Interviewer: A tyrosine on one of the target's helices meets both a loop and a helix of our 69-residue minibinder. The target is a JAB domain-containing protein from Bacillota, possibly just one domain of it.

Target sequence: MTISENIQRVKIKDSVIDLFKKYIQYKQNGLESGGIIIGKENLQNNDYTIGYATEPYKNDKRKGNRFKRLDTKHIETCNSIYLRSGKIYRYVGEWHTHPEAIPQYSDIDLKNWGKIAKGSDEISLYFHIIVGYEAYRIWKYEKSGIIELLETIYWGDRHERNY

Starting binder: MEEEEEDDGYRRYPDVLDAMLMVAFAIQYAEIDEDDEDDKEEYRRFLEKAEKVLEEFLREEEEEERRRR

Modelled complex:
């Protein structure tokens, strides 16, 4: 890990947060949920906004307690938003749930994040959200392999947040 | 091309093919278990569907461009 002088800022719109709350995985044997996250970059300060996310669809599949985004609606939704926004919104990463209070990425998550980053020569930065039952966390993943936790946000404790 | 800088100050991604392939590759590469034959078949079918979605989109864009004249 390297020392970073700047923390990447990411705003997640309320509609996306509400979607995550809908799928919180409270129990170990519950169904894992997930989707992709769709965001835009402000050119002046390089802040990102995650304005949309997809969710589990009919043709998605579970195998060995894994969630697979096999429904093409993930792609269709993302491409539609990309076009309607004037080519500003795009795929910026994925989100999924863990049956734990304060979520941490697994070795499998890390491997998958690396595979995603290899899929583009031009994109060097991705975001990954894991939703737990007391909080969600967002990481950035740089193509170089650097991972940085950006925030831990508790569901019921927003007013205790300090600057 | 100054419109990009004056509009709403957000980065644009004008290469449609690249933007749309990014999503399919992200799903495909991250999620497939290459040791699982059922996964490999599901992945093959997923890619076929994704290609059809992309081809239809590109055809519609070409038709739209022609009709503007």
């Amino acid at each position: 890990m390297t020392i970073s002088e700047n923390i990447q800022r990411v705003k997640i719109k309320d509609s996306v947060i509400d979607l995550f709350k809908k799928y919180i995985q409270y129990k170990q044997n519950g169904l894992e949920s997930g989707g992709i996250i769709i965001g835009k970059e402000n050119l002046q300060n390089n802040d990102y906004t995650i304005g949309y996310a997809t969710e589990p669809y009919k043709n998605d599949k579970r195998k060995g307690n894994r969630f697979k985004r096999l429904d093409t609606k993930h792609i269709e939704t993302c491409n539609s938003i990309y076009l309607r926004s004037g080519k500003i919104y795009r795929y910026v990463g994925e989100w999924h749930t863990h049956p734990e209070a304060i979520p941490q990425y697994s070795d499998i998550d890390l491997k998958n994040w690396g595979k995603i980053a290899k899929g583009s020569d031009e994109i060097s930065l991705y975001f990954h959200i894991i939703v737990g039952y007391e909080a969600y966390r967002i990481w950035k993943y740089e193509k170089s392999g650097i991972i940085e936790l950006l925030e831990t946000i508790y569901w019921g404790d927003r007013h205790e947040r300090n600057y | 091309m100054e419109e990009e800088e004056e509009d709403d100050g957000y980065r644009r991604y004008p290469d449609v093919l690249d933007a749309m392939l990014m999503v399919a590759f992200a799903i495909q590469y991250a999620e497939i278990d290459e040791d699982d034959e059922d996964d490999k078949e599901e992945y093959r079918r997923f890619l076929e569907k994704a290609e059809k979605v992309l081809e239809e989109f590109l055809r519609e864009e070409e038709e739209e461009e022609r009709r503007r004249r």

How do they fit together?

Designer: That tyrosine is Tyr82. The binder's opening loop runs beside it and along the target's Lys40 to Leu43. Its first helix lies across the target's Ile75, Tyr91 and Ile116, and its second reaches from the target's Lys61 to Leu83. All structures and outcomes here are computational predictions, and none has been measured experimentally.

Interviewer: With that design as the baseline, what does methionine in place of Tyr29 do?

Designer: The mutant scores about level with the baseline, which stays. From the first helix, tyrosine lies against the target's Lys115 and Gly119, while methionine keeps only Lys115. The ring seems dispensable.

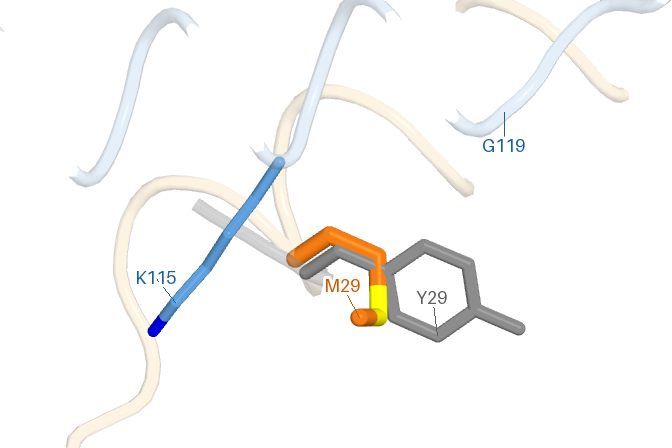
Methionine in place of Tyr29 near the target's Lys115 and Gly119, with the old side chain gray, the new one orange and target residues blue. Each close-up shows one of several predicted models, with close polar atoms joined by dashes; the discussion ignores those that don't recur across predictions.

Interviewer: And glutamine in place of both Arg12 and Ala30?

Designer: Together they are predicted to weaken binding. In the loop, Gln12 gains a hydrogen bond to the backbone of the target's Gly86. But Ala30 nestles against the target's Asn112 and Ile116, whereas Gln30 only grazes Arg69 and Asn112. That spot may be too tight for glutamine, though neither swap is isolated.

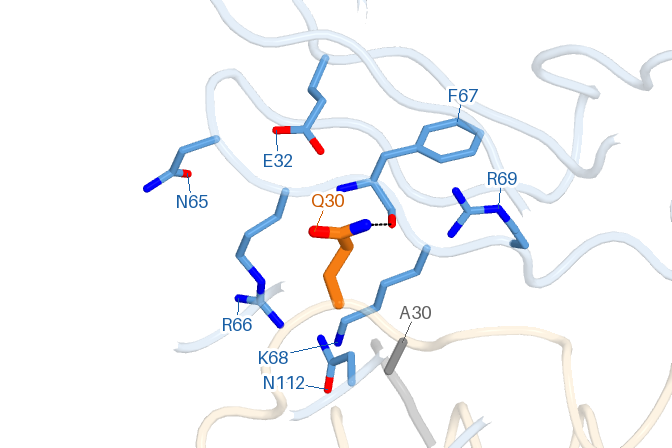
Glutamine in place of Ala30, with the old binder overlaid on the new pose, near the target's Lys68, Arg69 and Asn112.

Interviewer: What about threonine in place of Asp15, just before the first helix?

Designer: It scores below the baseline. Either residue merely brushes the target's Tyr82, so direct contacts don't explain it. Nearby, the binder's Val16, Met22 and Val23 lose touch with the target's Lys87, Arg90 and Cys78, respectively.

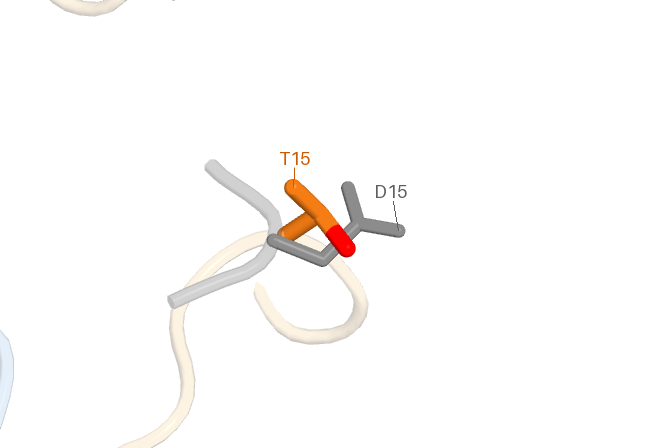
Threonine in place of Asp15, with no target residue close enough to draw.

Interviewer: Suppose it is phenylalanine in place of Asp15.

Designer: This is predicted to impair binding. Its backbone gains a hydrogen bond to the target's Tyr82, but the binder's Ala19 leaves that ring and Tyr13 loses its hydrogen bond to the target's Arg90. Since both replacements disturb their neighbours, aspartate may help shape the start of the helix.

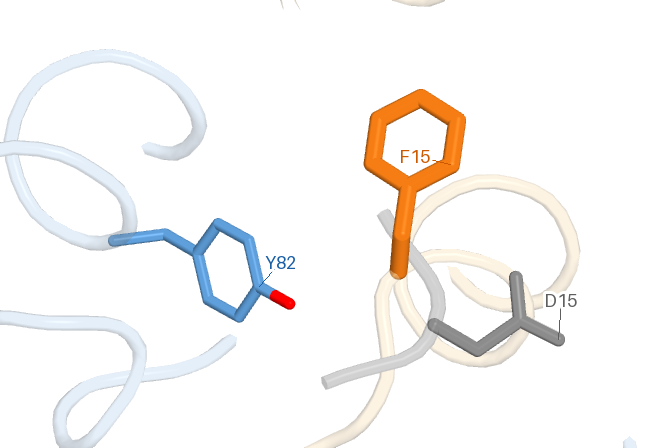
Phenylalanine in place of Asp15, beside the target's Tyr82.

Interviewer: How about valine in place of Gly9, with methionine in place of Glu42?

Designer: That mutant scores far below the baseline. The loop's Gly9 makes a backbone hydrogen bond with the target's Leu43, and valine holds no lasting contact. On the second helix, Glu42 forms a salt bridge with the target's Lys61 and touches Leu70, while uncharged methionine only rests against Lys68. Either loss could matter.

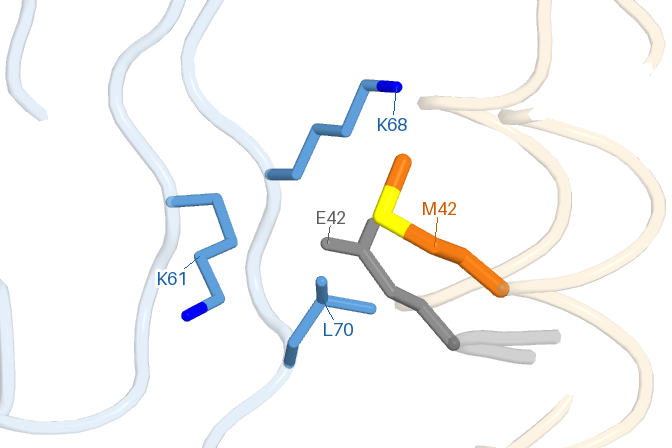
Methionine in place of Glu42, with the target's Lys61, Lys68 and Leu70.

Interviewer: What follows from aspartate in place of Tyr13 and threonine in place of Asp36?

Designer: They are predicted to weaken binding sharply. Asp13 keeps the backbone hydrogen bonds to the target's Tyr82 and Lys87, but loses tyrosine's contact with Ile88 and hydrogen bond to Arg90. It also brings negative charge near the target's Glu122. The binder's Asp36 hardly meets the target and Thr36 has no stable contact, so I suspect position 13, without proof.

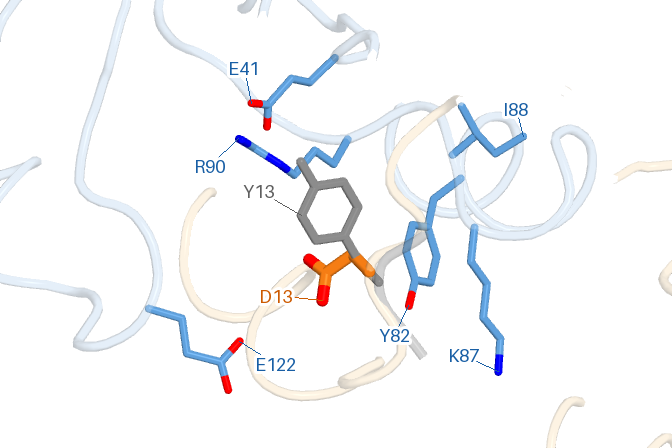
Aspartate in place of Tyr13, among the target's Tyr82, Lys87, Ile88, Arg90 and Glu122.

Interviewer: Take threonine in place of Arg12 and tryptophan in place of Glu42.

Designer: The pair scores below the baseline. The binder's position 12 only skims the target either way. Tryptophan leans on the target's Asp60, Lys61 and Leu70 but cannot form the salt bridge to Lys61. As in the mutant with Met42, losing the acid is a plausible cost.

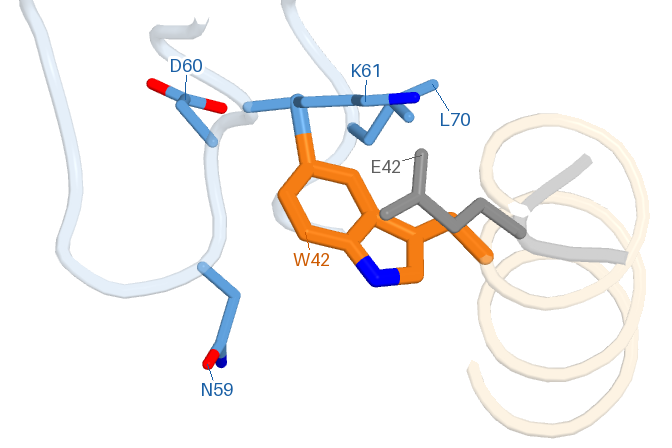
Tryptophan in place of Glu42, near the target's Asp60, Lys61 and Leu70.

Interviewer: What of leucine in place of Ile27 and methionine in place of Phe46, one on each helix?

Designer: These swaps are predicted to impair binding. Leu27 keeps the target's Arg69 and adds Ile75, while Met46 meets Leu70, Thr72 and Ile75 just as phenylalanine does. The contacts offer no clear explanation, although a flexible chain may fill that patch less well than a flat ring.

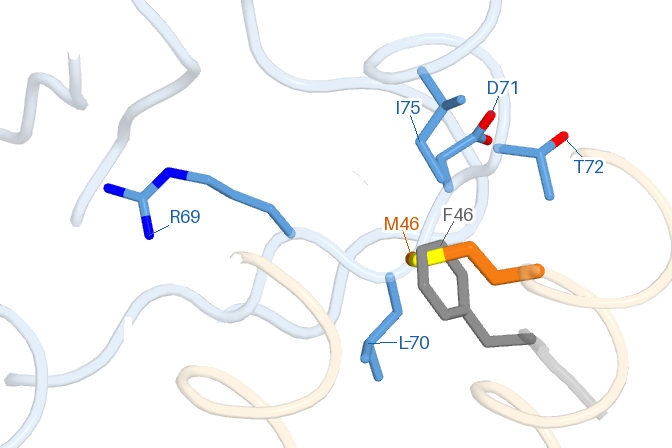
Methionine in place of Phe46, by the target's Leu70, Thr72 and Ile75.

Interviewer: And leucine in place of Phe46, on its own?

Designer: It is predicted to weaken binding. Leucine keeps the target's Thr72 and Ile75 but misses Leu70, and the binder's Glu31 loses its hydrogen bond to the backbone of the target's Arg69. With this swap isolated, the case for the larger aromatic side chain is firmer.

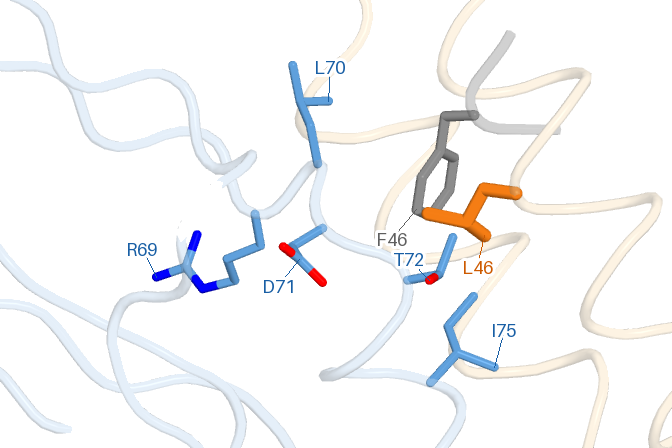
Leucine in place of Phe46, alongside the target's Leu70, Thr72 and Ile75.

Interviewer: How does tyrosine in place of Ala19, on the first helix, fare?

Designer: It scores below the baseline. Alanine touches only the target's Tyr82, while tyrosine adds Asn79, Arg90 and a hydrogen bond to the Cys78 backbone. Meanwhile the binder's Met22 shifts from the target's Arg90 to Ser120. The ring may crowd its neighbours, so extra contacts need not mean a better fit.

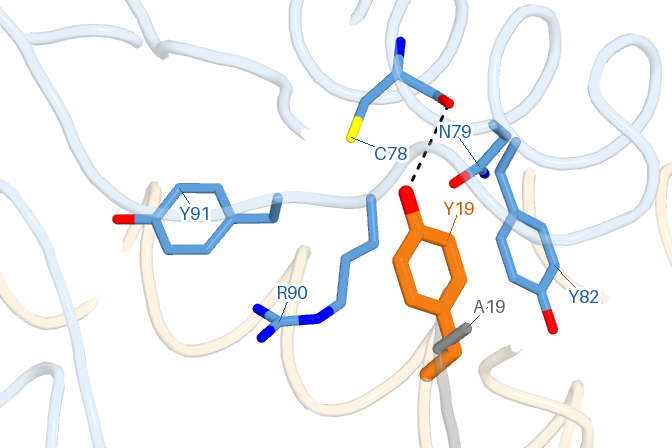
Tyrosine in place of Ala19, among the target's Cys78, Asn79, Tyr82 and Arg90.

Interviewer: Consider leucine in place of Tyr13 with glycine in place of Ala30.

Designer: The combination is predicted to impair binding. Leu13 retains the backbone hydrogen bonds but gives up the target's Ile88 and the hydrogen bond to Arg90. Gly30 lacks the methyl group that fits against the target's Asn112 and Ile116, and glycine tends to loosen helices. Both swaps could contribute.

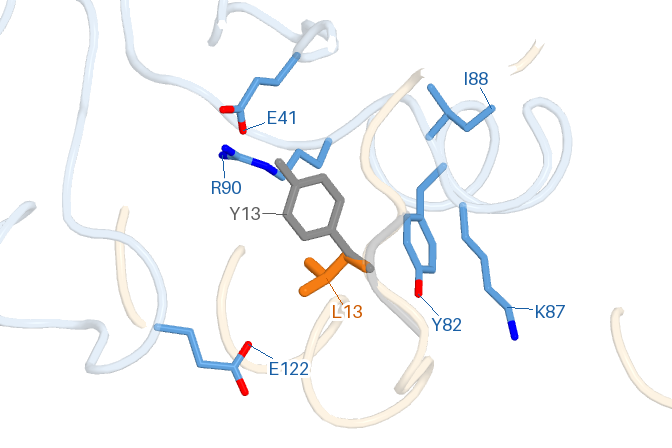
Leucine in place of Tyr13, with the target's Tyr82, Lys87, Ile88 and Arg90.

Interviewer: What if valine in place of Ala26 accompanies leucine in place of Phe46?

Designer: This mutant scores below the baseline. Val26 meets the target's Tyr91 and Ile116, as alanine does. Leu46 keeps the target's Leu70 this time, so that contact alone can't account for the apparent preference for phenylalanine. Since the leucine swap is unfavorable by itself, valine's effect remains unclear.

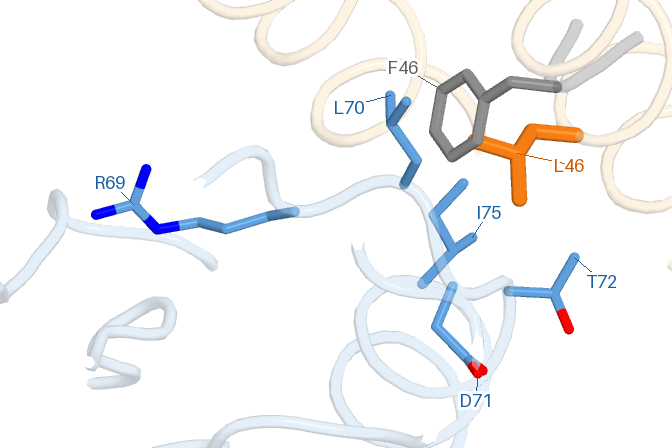
Leucine in place of Phe46 in the double mutant, near the target's Leu70, Thr72 and Ile75.

Interviewer: What does serine in place of Met22, on the first helix, do?

Designer: It is predicted to strengthen binding, and becomes the baseline. Methionine lies against the target's Arg90, Tyr91 and Ile123, whereas serine hydrogen-bonds to Arg90. The binder's Asp18 gains a salt bridge to that arginine, though Tyr13 loses its hydrogen bond there. A small polar side chain probably leaves the arginine room to find these partners.

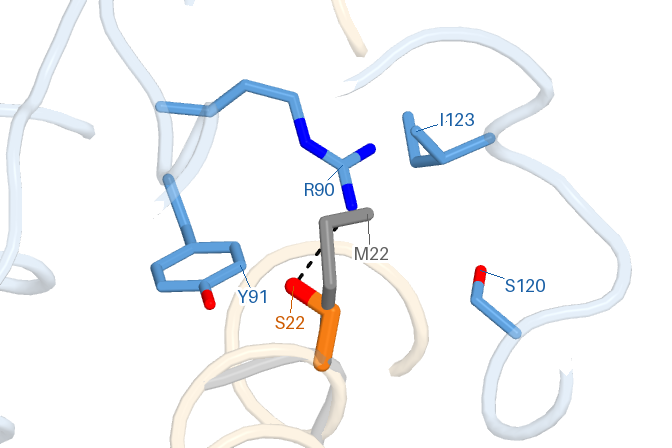
Serine in place of Met22, with the target's Arg90, Tyr91, Ser120 and Ile123.

Interviewer: With Ser22 carried forward, what about tryptophan in place of Val23 and isoleucine in place of Ala24?

Designer: They are predicted to weaken binding. Trp23 adds the target's Ile36 to valine's partners, Ile75, Cys78 and Tyr91, and Ile24 settles against Ile75. However, the binder's Asp18 and Ser22 both lose their links to the target's Arg90. The added bulk may nudge the helix out of position.

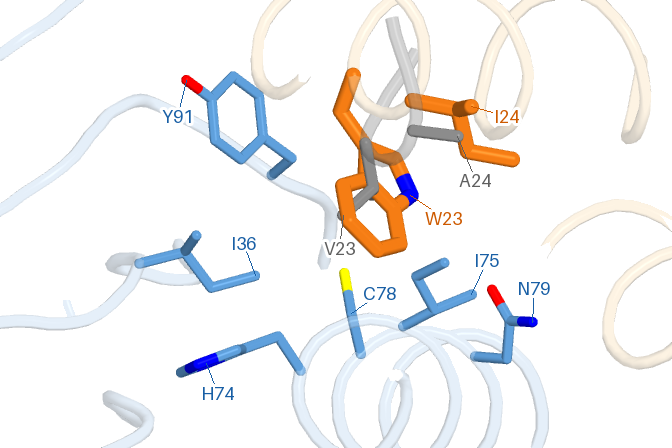
Tryptophan in place of Val23 and isoleucine in place of Ala24, near the target's Ile36, Ile75, Cys78 and Tyr91.

Interviewer: And serine in place of Tyr13, with leucine in place of Met20?

Designer: The result scores below the baseline. Ser13 keeps the backbone hydrogen bonds but no longer covers the target's Ile88 and Arg90. Leu20 holds the target's Asn79 and Tyr82 while losing Leu83. The binder's Asp18 and Ser22 again let go of Arg90, perhaps because the tyrosine ring helps position it, though the swaps can't be separated.

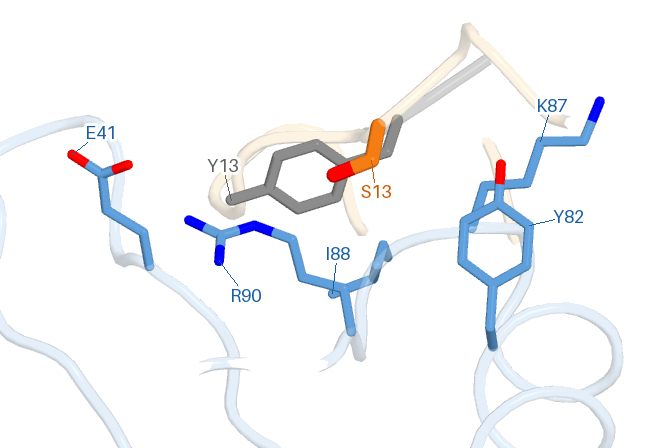
Serine in place of Tyr13, beside the target's Tyr82, Lys87, Ile88 and Arg90.

Interviewer: How about tyrosine in place of Phe57, on the second helix?

Designer: That swap is predicted to impair binding. Phenylalanine lies along the target's Glu76, Asn79, Ser80 and Leu83, but tyrosine retains only Leu83. The added hydroxyl may not fit there, forcing the ring away.

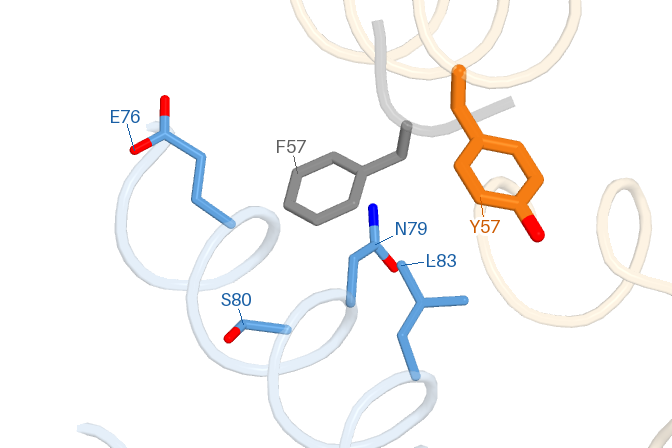
Tyrosine in place of Phe57, with the target's Glu76, Asn79, Ser80 and Leu83.

Interviewer: What happens with aspartate in place of Glu42 and leucine in place of Glu64?

Designer: The pair is predicted to improve binding, and both swaps enter the baseline. Asp42 keeps the salt bridges that glutamate now makes to the target's Lys61 and Lys68, stays against Leu70, and fits more snugly against both lysines. Neither Glu64 nor Leu64 has a lasting target contact. The shorter acid is a plausible cause, but an indirect effect of leucine can't be excluded.

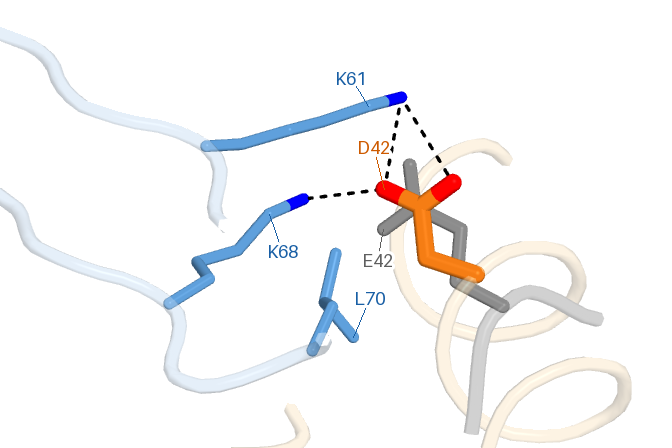
Aspartate in place of Glu42, with the target's Lys61, Lys68 and Leu70.

Interviewer: Which design comes out best overall?

Designer: That last mutant, carrying Ser22, Asp42 and Leu64. It scores far above the starting design, with a confidently predicted interface.

Final binder: MEEEEEDDGYRRYPDVLDAMLSVAFAIQYAEIDEDDEDDKEDYRRFLEKAEKVLEEFLREEEELERRRR

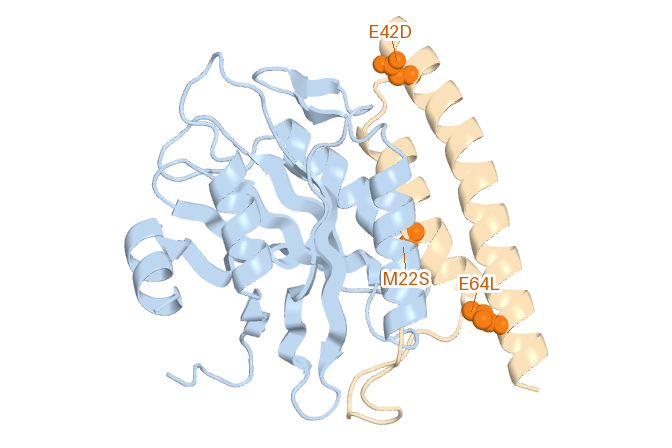
The final complex, with the target pale blue, the binder pale orange and side chains that differ from the start as orange spheres.

Interviewer: So what does this target want from a binder?

Designer: The predictions favor polar partners for its basic residues. The target's Arg90 suits a small hydrogen-bonding side chain at binder position 22, supported by Asp18. Its Lys61 and Lys68 suit an acid at position 42, with aspartate in the best design.

They also favor keeping the binder's Phe46 against the target's Leu70 and Ile75, and Phe57 along the helix bearing Leu83. Evidence from paired swaps points to Tyr13 over the target's Ile88 and Arg90, and Gly9 for backbone pairing with Leu43. The binder's Asp15 seems worth keeping despite little direct contact, while position 29 tolerates methionine.

On the binder's first helix, the models lean toward compact side chains: alanine at 19 and, less certainly, valine at 23 and alanine at 30. They argue against added bulk on that face, a hydroxyl on Phe57, an uncharged residue at 42, and an acid at 13 near the target's Glu122.